The target is a KTSC domain-containing protein from Actinomycetes, possibly just one domain of it. Its site brings together strands, a helical stretch and adjoining loops, and the binder is a nanobody.

Here is the target: MDFQDLAVDRERRFSLGRETTTEQFYLSIPVALRLVDAEEYYRLTPEEFSRFREDPEAAGRLADRCRQRLEDPRLLVAPGPERGVG

And here is our starting nanobody: QVQLVESGGGLVQAGGSLRLSCAVSGRIDSRSTMGWFRQAPGKEREFVATIFWSDGDTLYADSVKGRFTISRDTAKNMVFLQMNSLKIEDTALYYCAVAERSSGWVYLEAEEYDYWGQGTQVTVSS

Predicted complex (target, then binder):
Amino acid sequence: MDFQDLAVDRERRFSLGRETTTEQFYLSIPVALRLVDAEEYYRLTPEEFSRFREDPEAAGRLADRCRQRLEDPRLLVAPGPERGVG
Amino acid sequence: QVQLVESGGGLVQAGGSLRLSCAVSGRIDSRSTMGWFRQAPGKEREFVATIFWSDGDTLYADSVKGRFTISRDTAKNMVFLQMNSLKIEDTALYYCAVAERSSGWVYLEAEEYDYWGQGTQVTVSS
């Protein structure tokens, strides 16, 4: 997989981007693991991606749900056994 | 209206350094993002670095992180790119750009930037 961020919300600490091998759009959040920082990537439809590019507040509400582990079915990469916090 | 003029490009040997300058004429909204992009022959423009005008917060492409530093001087309306440890693959036409959209996003794609300079050539030789 090759994740490429296209937009960053600095204040709410999340990104929108595209995984270039499958052309899959995503929302990503940073997570802190014990020894390293990492990212969790959540799939978006093209329609969601287009909407969120124009509405970071709506994207931020999804990011908050992701941080609460309420959107795990969207995960593009399965989290490890010691999943960090966002 | 905003106009951008880059300078400081030239020919440099690999491992060397250059400092690019971008003079901005006109009013820069505090919520603007300033950026450097580059375009090698036959390739699309690629993101290099951004700086948020009001607080100086920066983002870098992975390919330049640790080697390039973006900065700005709000009093002189200038943006700079210090390029160290230059590599042959850094050869490109370097553009300064401004995104005035204040939607809360920092865009990393060139099409989201509103104003562009004409570019300054950087050529790195072995």

All the structures and outcomes we will see are computed, not measured.

At the start, the binder's CDR3 pairs with a target strand through backbone hydrogen bonds, Val106 to target Val8 and Leu108 to target Leu6. Binder Trp105 lies between the strands and the helix, while CDR2 gathers around target Arg10. Every swap is on the binder and is made to the current lead, our best design so far.

## Variant 1

We begin with Asp55Arg/Ser103Asp, and the modelled interface deteriorates sharply, leaving no reliable pose. In CDR2, Asp55 had a salt bridge to target Arg10, which an arginine would probably repel. In CDR3, Ser103 only grazed target Pro56, though a charge there may also hurt.

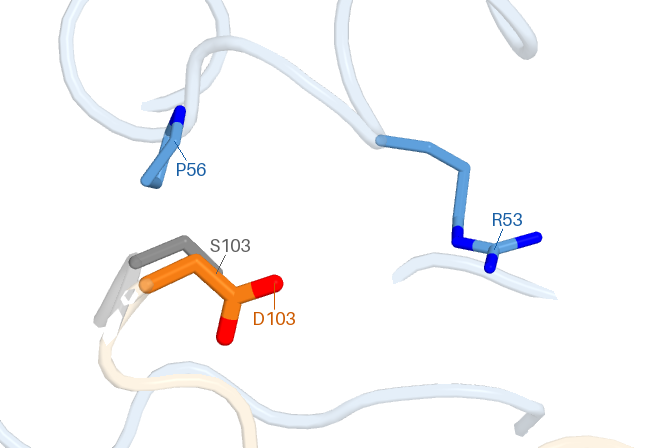
Ser103Asp near target Arg53 and Pro56, with the old side chain gray, the new one orange and target residues blue. The close-ups each come from a single predicted structure, whose polar contacts are dashed; some don't hold up in repeat predictions, and the text doesn't count them.

## Variant 2

With Phe52Ala/Trp105Asn, the modelled interface deteriorates badly. Binder Phe52 rested against target Arg10, and Trp105 covered a largely hydrophobic patch including target Ala7, Phe14, Leu16 and Pro56. Losing both rings plausibly explains why no convincing pose emerges.

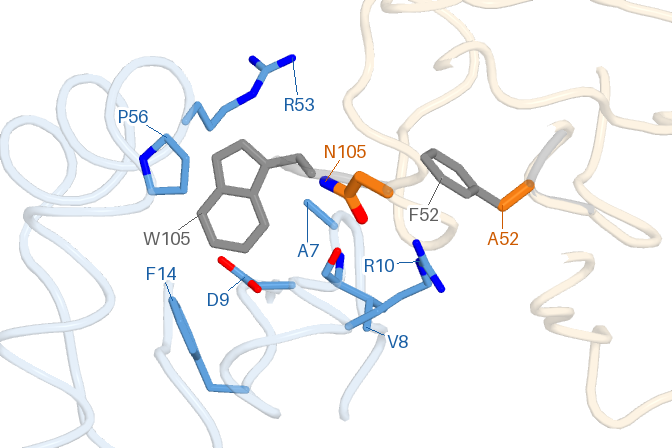
Trp105Asn/Phe52Ala laid onto the earlier pose, with target Ala7, Arg10, Phe14 and Pro56.

## Variant 3

Asp55Tyr/Leu108Asp brings a large deterioration, and the binder cannot be placed with confidence. The first swap removes a charge that paired with target Arg10. The second puts a carboxylate where leucine lay against target Asp5 and Leu6, a likely mismatch with both.

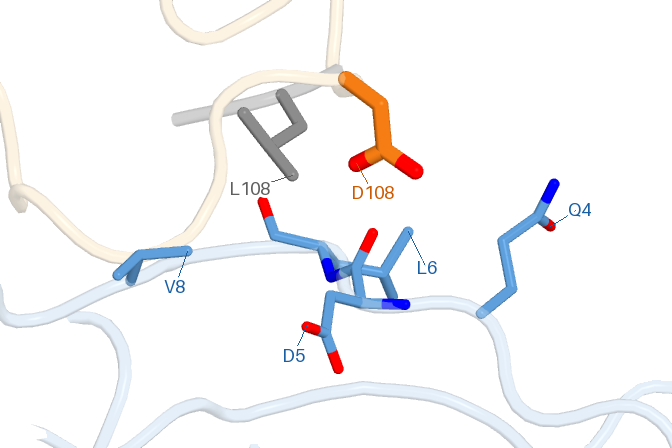
Leu108Asp overlaid on the earlier pose, beside target Asp5, Leu6 and Val8.

## Variant 4

Next comes Phe52Ser/Leu108Asn, and the modelled interface deteriorates steeply. Polar side chains replace the ring against target Arg10 and the leucine against target Leu6, and no dependable pose remains. Neither swap adds charge, so lost packing is the likelier cause.

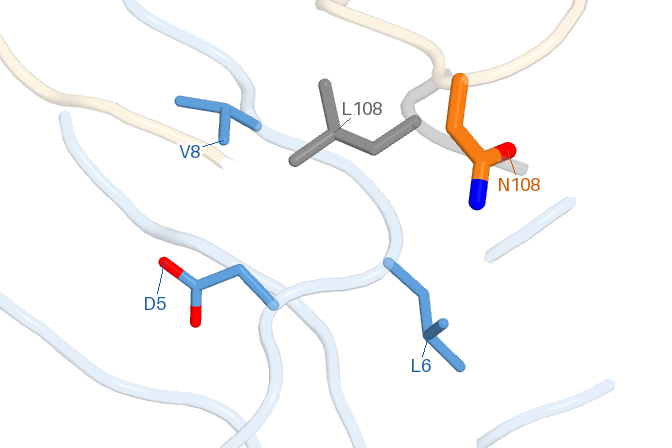
Leu108Asn with target Asp5, Leu6 and Val8.

## Variant 5

With Phe52Trp/Ser103Ile/Trp105Tyr, the modelled interface improves. Ile103 settles against target Glu54 and Pro56, where serine hardly reached. Tyr105 keeps a ring on the hydrophobic patch and a hydrogen bond to the backbone of target Phe52, losing the one to target Arg53. Binder Trp52 makes no steady contact. The added packing may help, but no swap is isolated, and all three pass into the current lead.

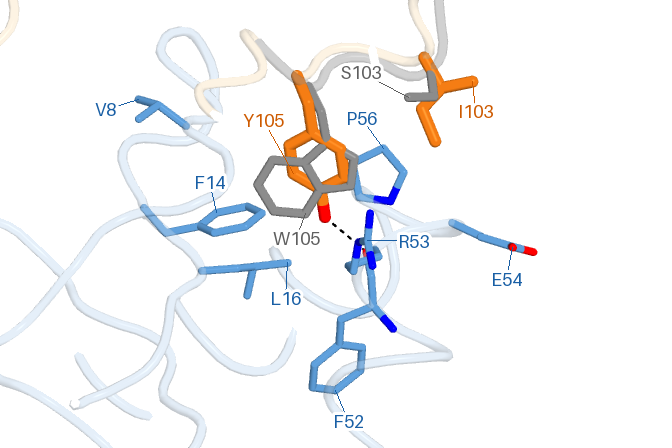
Trp105Tyr/Ser103Ile with target Phe14, Leu16, Phe52, Glu54 and Pro56.

## Variant 6

The modelled interface deteriorates severely with Asp57Gly/Tyr105Glu, which has no trustworthy pose. Glycine cannot keep the salt bridge from CDR2's Asp57 to target Arg10. Glutamate, meanwhile, offers the hydrophobic patch a charge that is probably costly to bury.

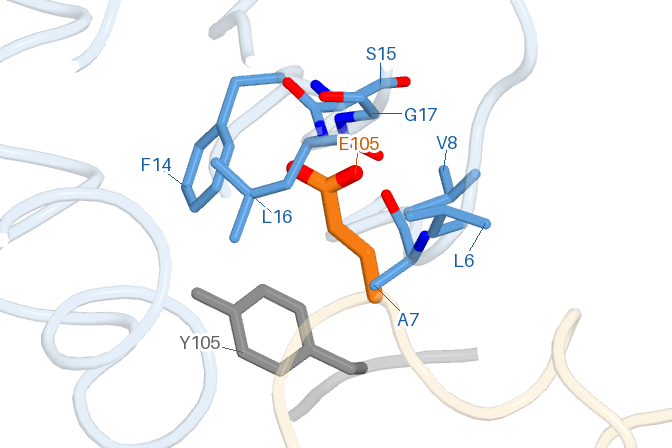
Tyr105Glu placed on the earlier pose, with target Ala7, Val8, Phe14 and Leu16.

## Variant 7

Now take Leu59Tyr/Tyr105Phe/Tyr107Arg: the modelled interface deteriorates greatly. In CDR2, Tyr59 keeps leucine's contact with target Val8 and reaches target Arg10. Phe105 retains the ring's packing without its hydrogen bond. Arg107 gives up tyrosine's contact with target Ala7 and sits near target Arg53, making repulsion a reasonable suspect.

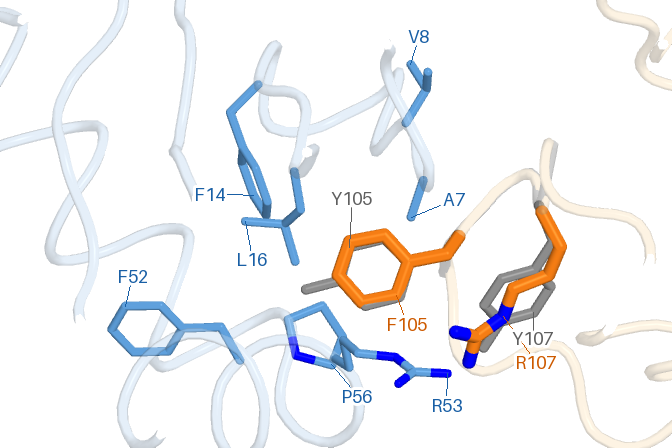
Tyr105Phe/Tyr107Arg with target Ala7, Phe14, Phe52 and Arg53.

## Variant 8

Ile103Val/Tyr105Asn causes a steep deterioration, with no clear pose. Valine merely shortens the side chain that met target Glu54 and Pro56. Asparagine takes an entire ring off the hydrophobic patch, which seems the heavier loss.

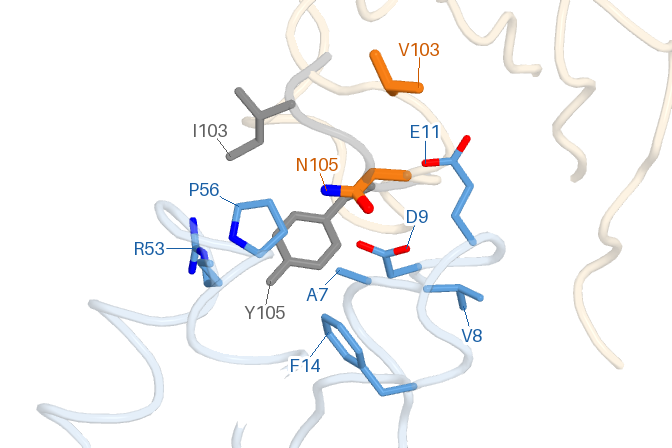
Tyr105Asn/Ile103Val with target Ala7, Phe14, Arg53 and Pro56.

## Variant 9

For Tyr107Phe/Leu108Tyr, the modelled interface deteriorates sharply. The ring that lay on target Ala7 loses its hydroxyl, and the leucine beside target Asp5 and Leu6 becomes much bulkier. Crowding could upset the strand pairing, but without a reliable pose we cannot tell.

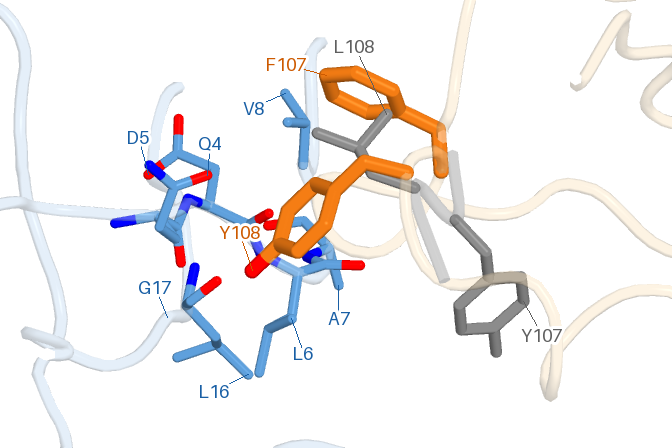
Leu108Tyr/Tyr107Phe superimposed on the earlier pose, with target Asp5, Leu6 and Ala7.

## Variant 10

Asp57Trp/Tyr105Ile/Leu108Ile makes the modelled interface deteriorate badly, and the pose becomes uncertain. We lose an acid facing target Arg10, the ring on the patch and leucine's shape against target Leu6. All the replacements are hydrophobic, so that property alone appears insufficient.

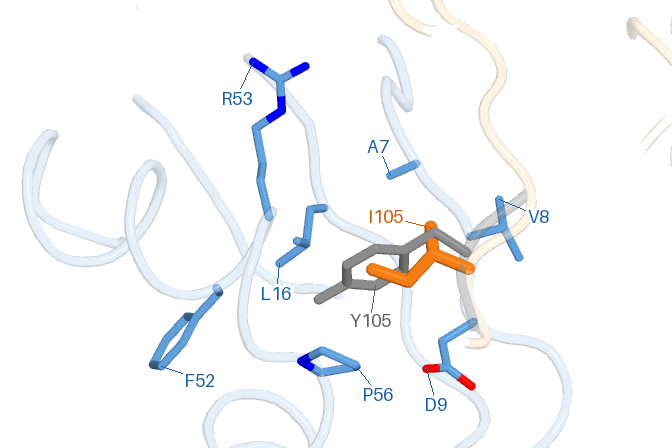
Tyr105Ile with target Ala7, Leu16, Phe52 and Pro56.

## Variant 11

Next is Ala99Asp/Tyr105Phe, and the modelled interface improves. Phe105 gives up tyrosine's packing and hydrogen bond with target Phe52 but gains target Val8, while binder Tyr107 gains a hydrogen bond to the backbone of target Arg53. CDR3 position 99 has no steady target contact before or after. The loop may be seated better, though we cannot credit either swap alone. Both join the current lead.

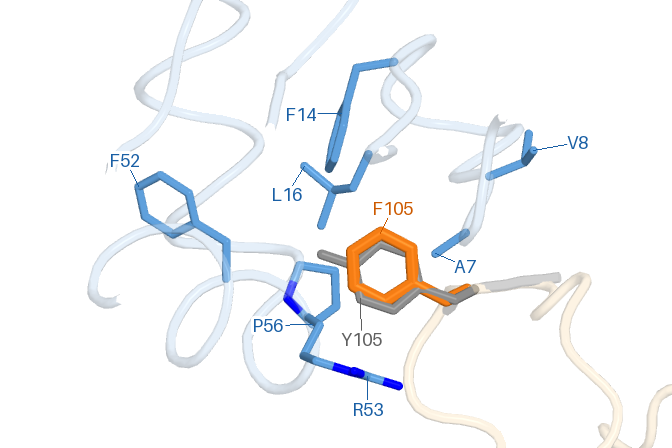
Tyr105Phe with target Val8, Phe14, Leu16, Phe52 and Arg53.

## Variant 12

The modelled interface deteriorates with Asp55Trp/Leu59Trp/Glu112Asp. Trp55 forfeits the salt bridge to target Arg10, and Trp59 simply touches target Val8, as leucine did. In CDR3, Asp112 still pairs with target Arg53 but approaches the like charge of target Glu54. These costs apparently outweigh a new salt bridge from binder Arg101 to that glutamate.

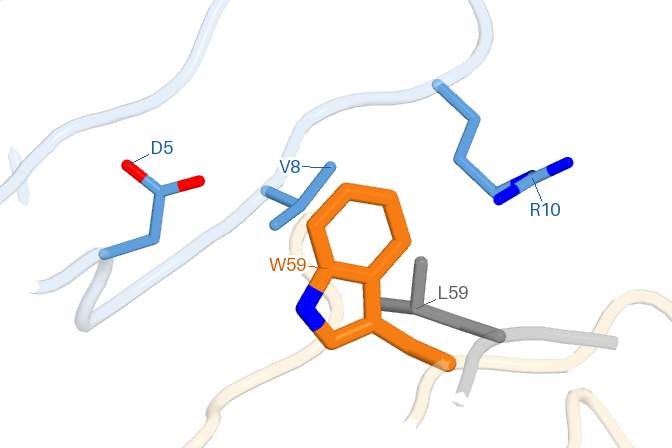
Leu59Trp with target Asp5, Val8 and Arg10.

## Variant 13

With Leu59Ile/Phe105Asn, the deterioration is severe and no credible pose survives. Isoleucine is a modest change beside target Val8. Asparagine again strips the ring from the hydrophobic patch, which is the more probable explanation.

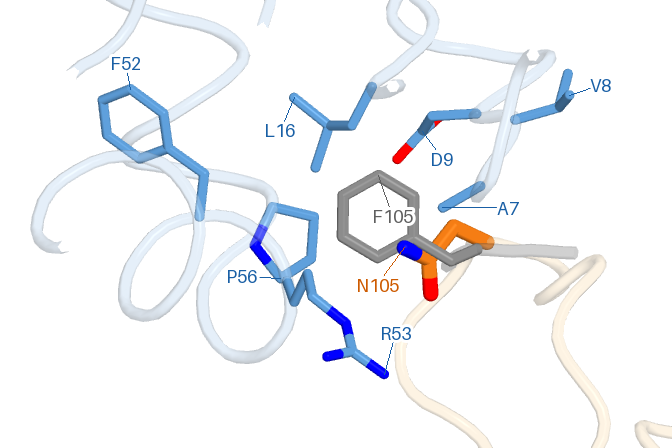
Phe105Asn with target Ala7, Val8, Leu16 and Pro56.

## Variant 14

Under Phe105Tyr/Tyr107Val, the modelled interface deteriorates. Tyr105 regains the hydrogen bond to target Phe52 but loses target Val8. Val107 only brushes the target, giving up packing against its Ala7 and the bond to its Arg53 backbone. A new contact between binder Val106 and target Arg10 seems too little to compensate.

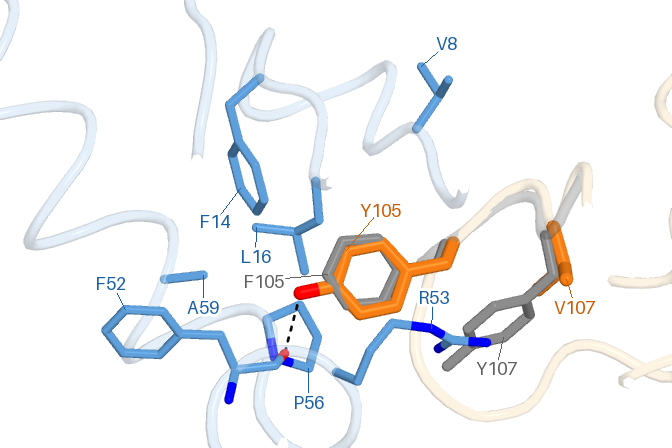
Phe105Tyr/Tyr107Val with target Val8, Phe14, Phe52 and Arg53.

## Variant 15

We turn to Asp57Pro/Ile103Met/Val106Tyr, where the modelled interface deteriorates greatly. Tyr106 keeps the backbone pairing and touches target Arg10, to which binder Thr58 adds a backbone hydrogen bond. But that arginine loses its salt bridges to binder positions 55 and 57, along with its packing against Trp52, probably a poor trade. Met103 also keeps target Pro56 while losing Glu54.

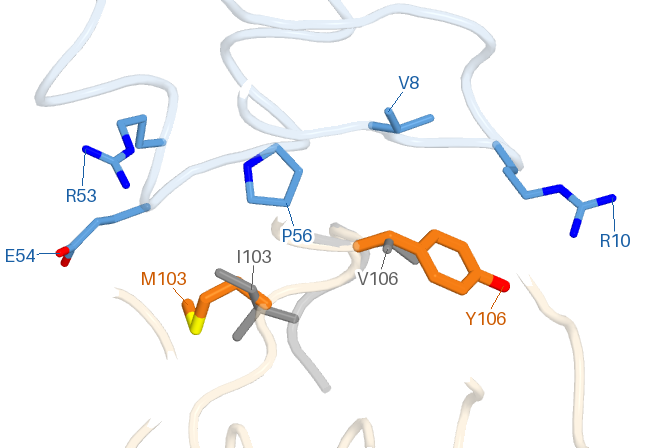
Val106Tyr/Ile103Met with target Val8, Arg10, Glu54 and Pro56.

## Variant 16

A large deterioration follows Gly104Asn/Val106Pro, leaving the pose unresolved. Gly104 only skimmed the target, whereas Val106 bonded backbone to backbone with target Val8. Proline has no amide hydrogen to donate and may break that pairing, and losing glycine could also strain the loop.

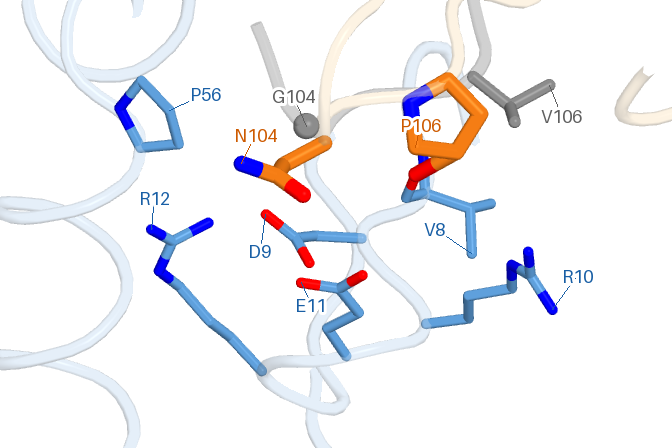
Val106Pro/Gly104Asn with target Val8, Asp9 and Arg10.

## Variant 17

With Trp52Phe/Phe105Trp/Leu108Asp, the modelled interface deteriorates steeply, and no firm pose appears. The first two swaps restore starting residues that already worked against target Arg10 and the hydrophobic patch. Suspicion therefore falls on Asp108, which replaces leucine's packing with a negative charge near target Asp5.

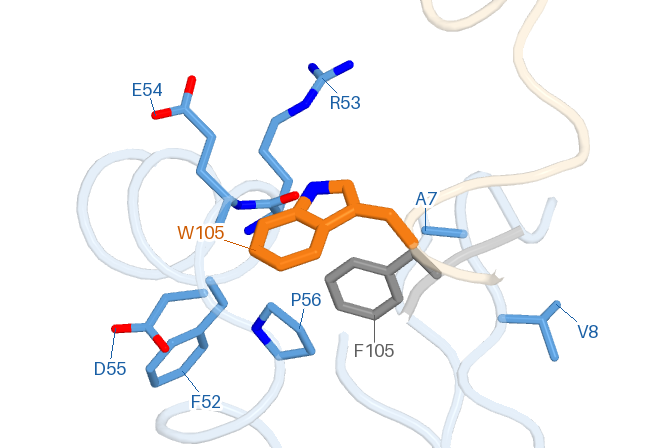
Phe105Trp laid onto the earlier pose, with target Ala7, Val8, Phe52 and Pro56.

## Variant 18

Leu59Val/Phe105Tyr/Tyr107His makes the modelled interface deteriorate. Val59 and Tyr105 both lose contact with target Val8, although the tyrosine bonds to the backbone of target Phe52. His107 makes only glancing contact and loses the hydrogen bond to target Arg53. The shorter side chains at 59 and 107 may lack the reach.

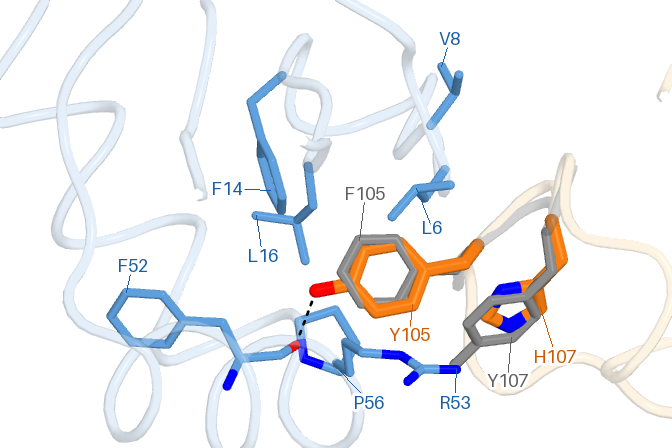
Phe105Tyr/Tyr107His with target Leu6, Val8, Phe52 and Arg53.

## What the predictions favor

The best design is variant 11, which differs from the start by Phe52Trp/Ala99Asp/Ser103Ile/Trp105Phe. Its modelled interface is greatly improved over the starting one, though predicted with only moderate confidence.

Here is its sequence: QVQLVESGGGLVQAGGSLRLSCAVSGRIDSRSTMGWFRQAPGKEREFVATIWWSDGDTLYADSVKGRFTISRDTAKNMVFLQMNSLKIEDTALYYCAVDERSIGFVYLEAEEYDYWGQGTQVTVSS

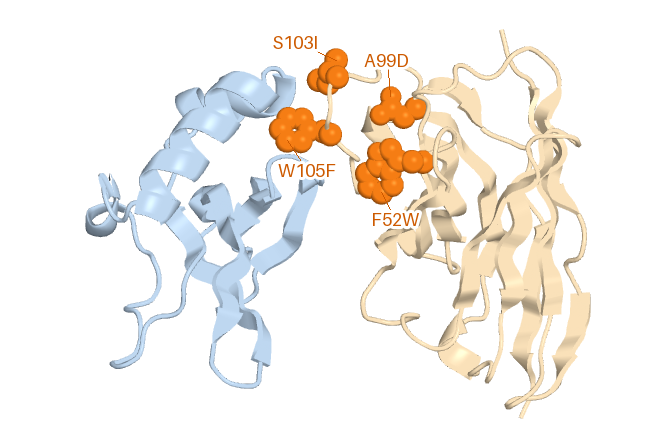
The whole final complex, with the target pale blue, the binder pale orange and side chains that differ from the start as orange spheres.

So what does this target want? Every variant combines swaps, so our answers are inferences. The predictions favor an aromatic ring at binder position 105, phenylalanine in the best design, over target Ala7, Val8, Phe14, Leu16 and Pro56. Around it, they favor Val106 and Leu108 pairing with the target strand, Ile103 against target Glu54 and Pro56, and Tyr107 reaching the backbone of target Arg53.

They also favor acids facing the target's arginines: binder Asp55 and Asp57 for Arg10, and binder Glu112 for Arg53. An aromatic at binder position 52 adds packing against Arg10, and Leu59 covers target Val8.

The predictions argue against non-aromatic residues at binder position 105, proline at 106, smaller or positively charged side chains at 107, polar or bulky replacements for Leu108, and giving up the CDR2 salt bridges.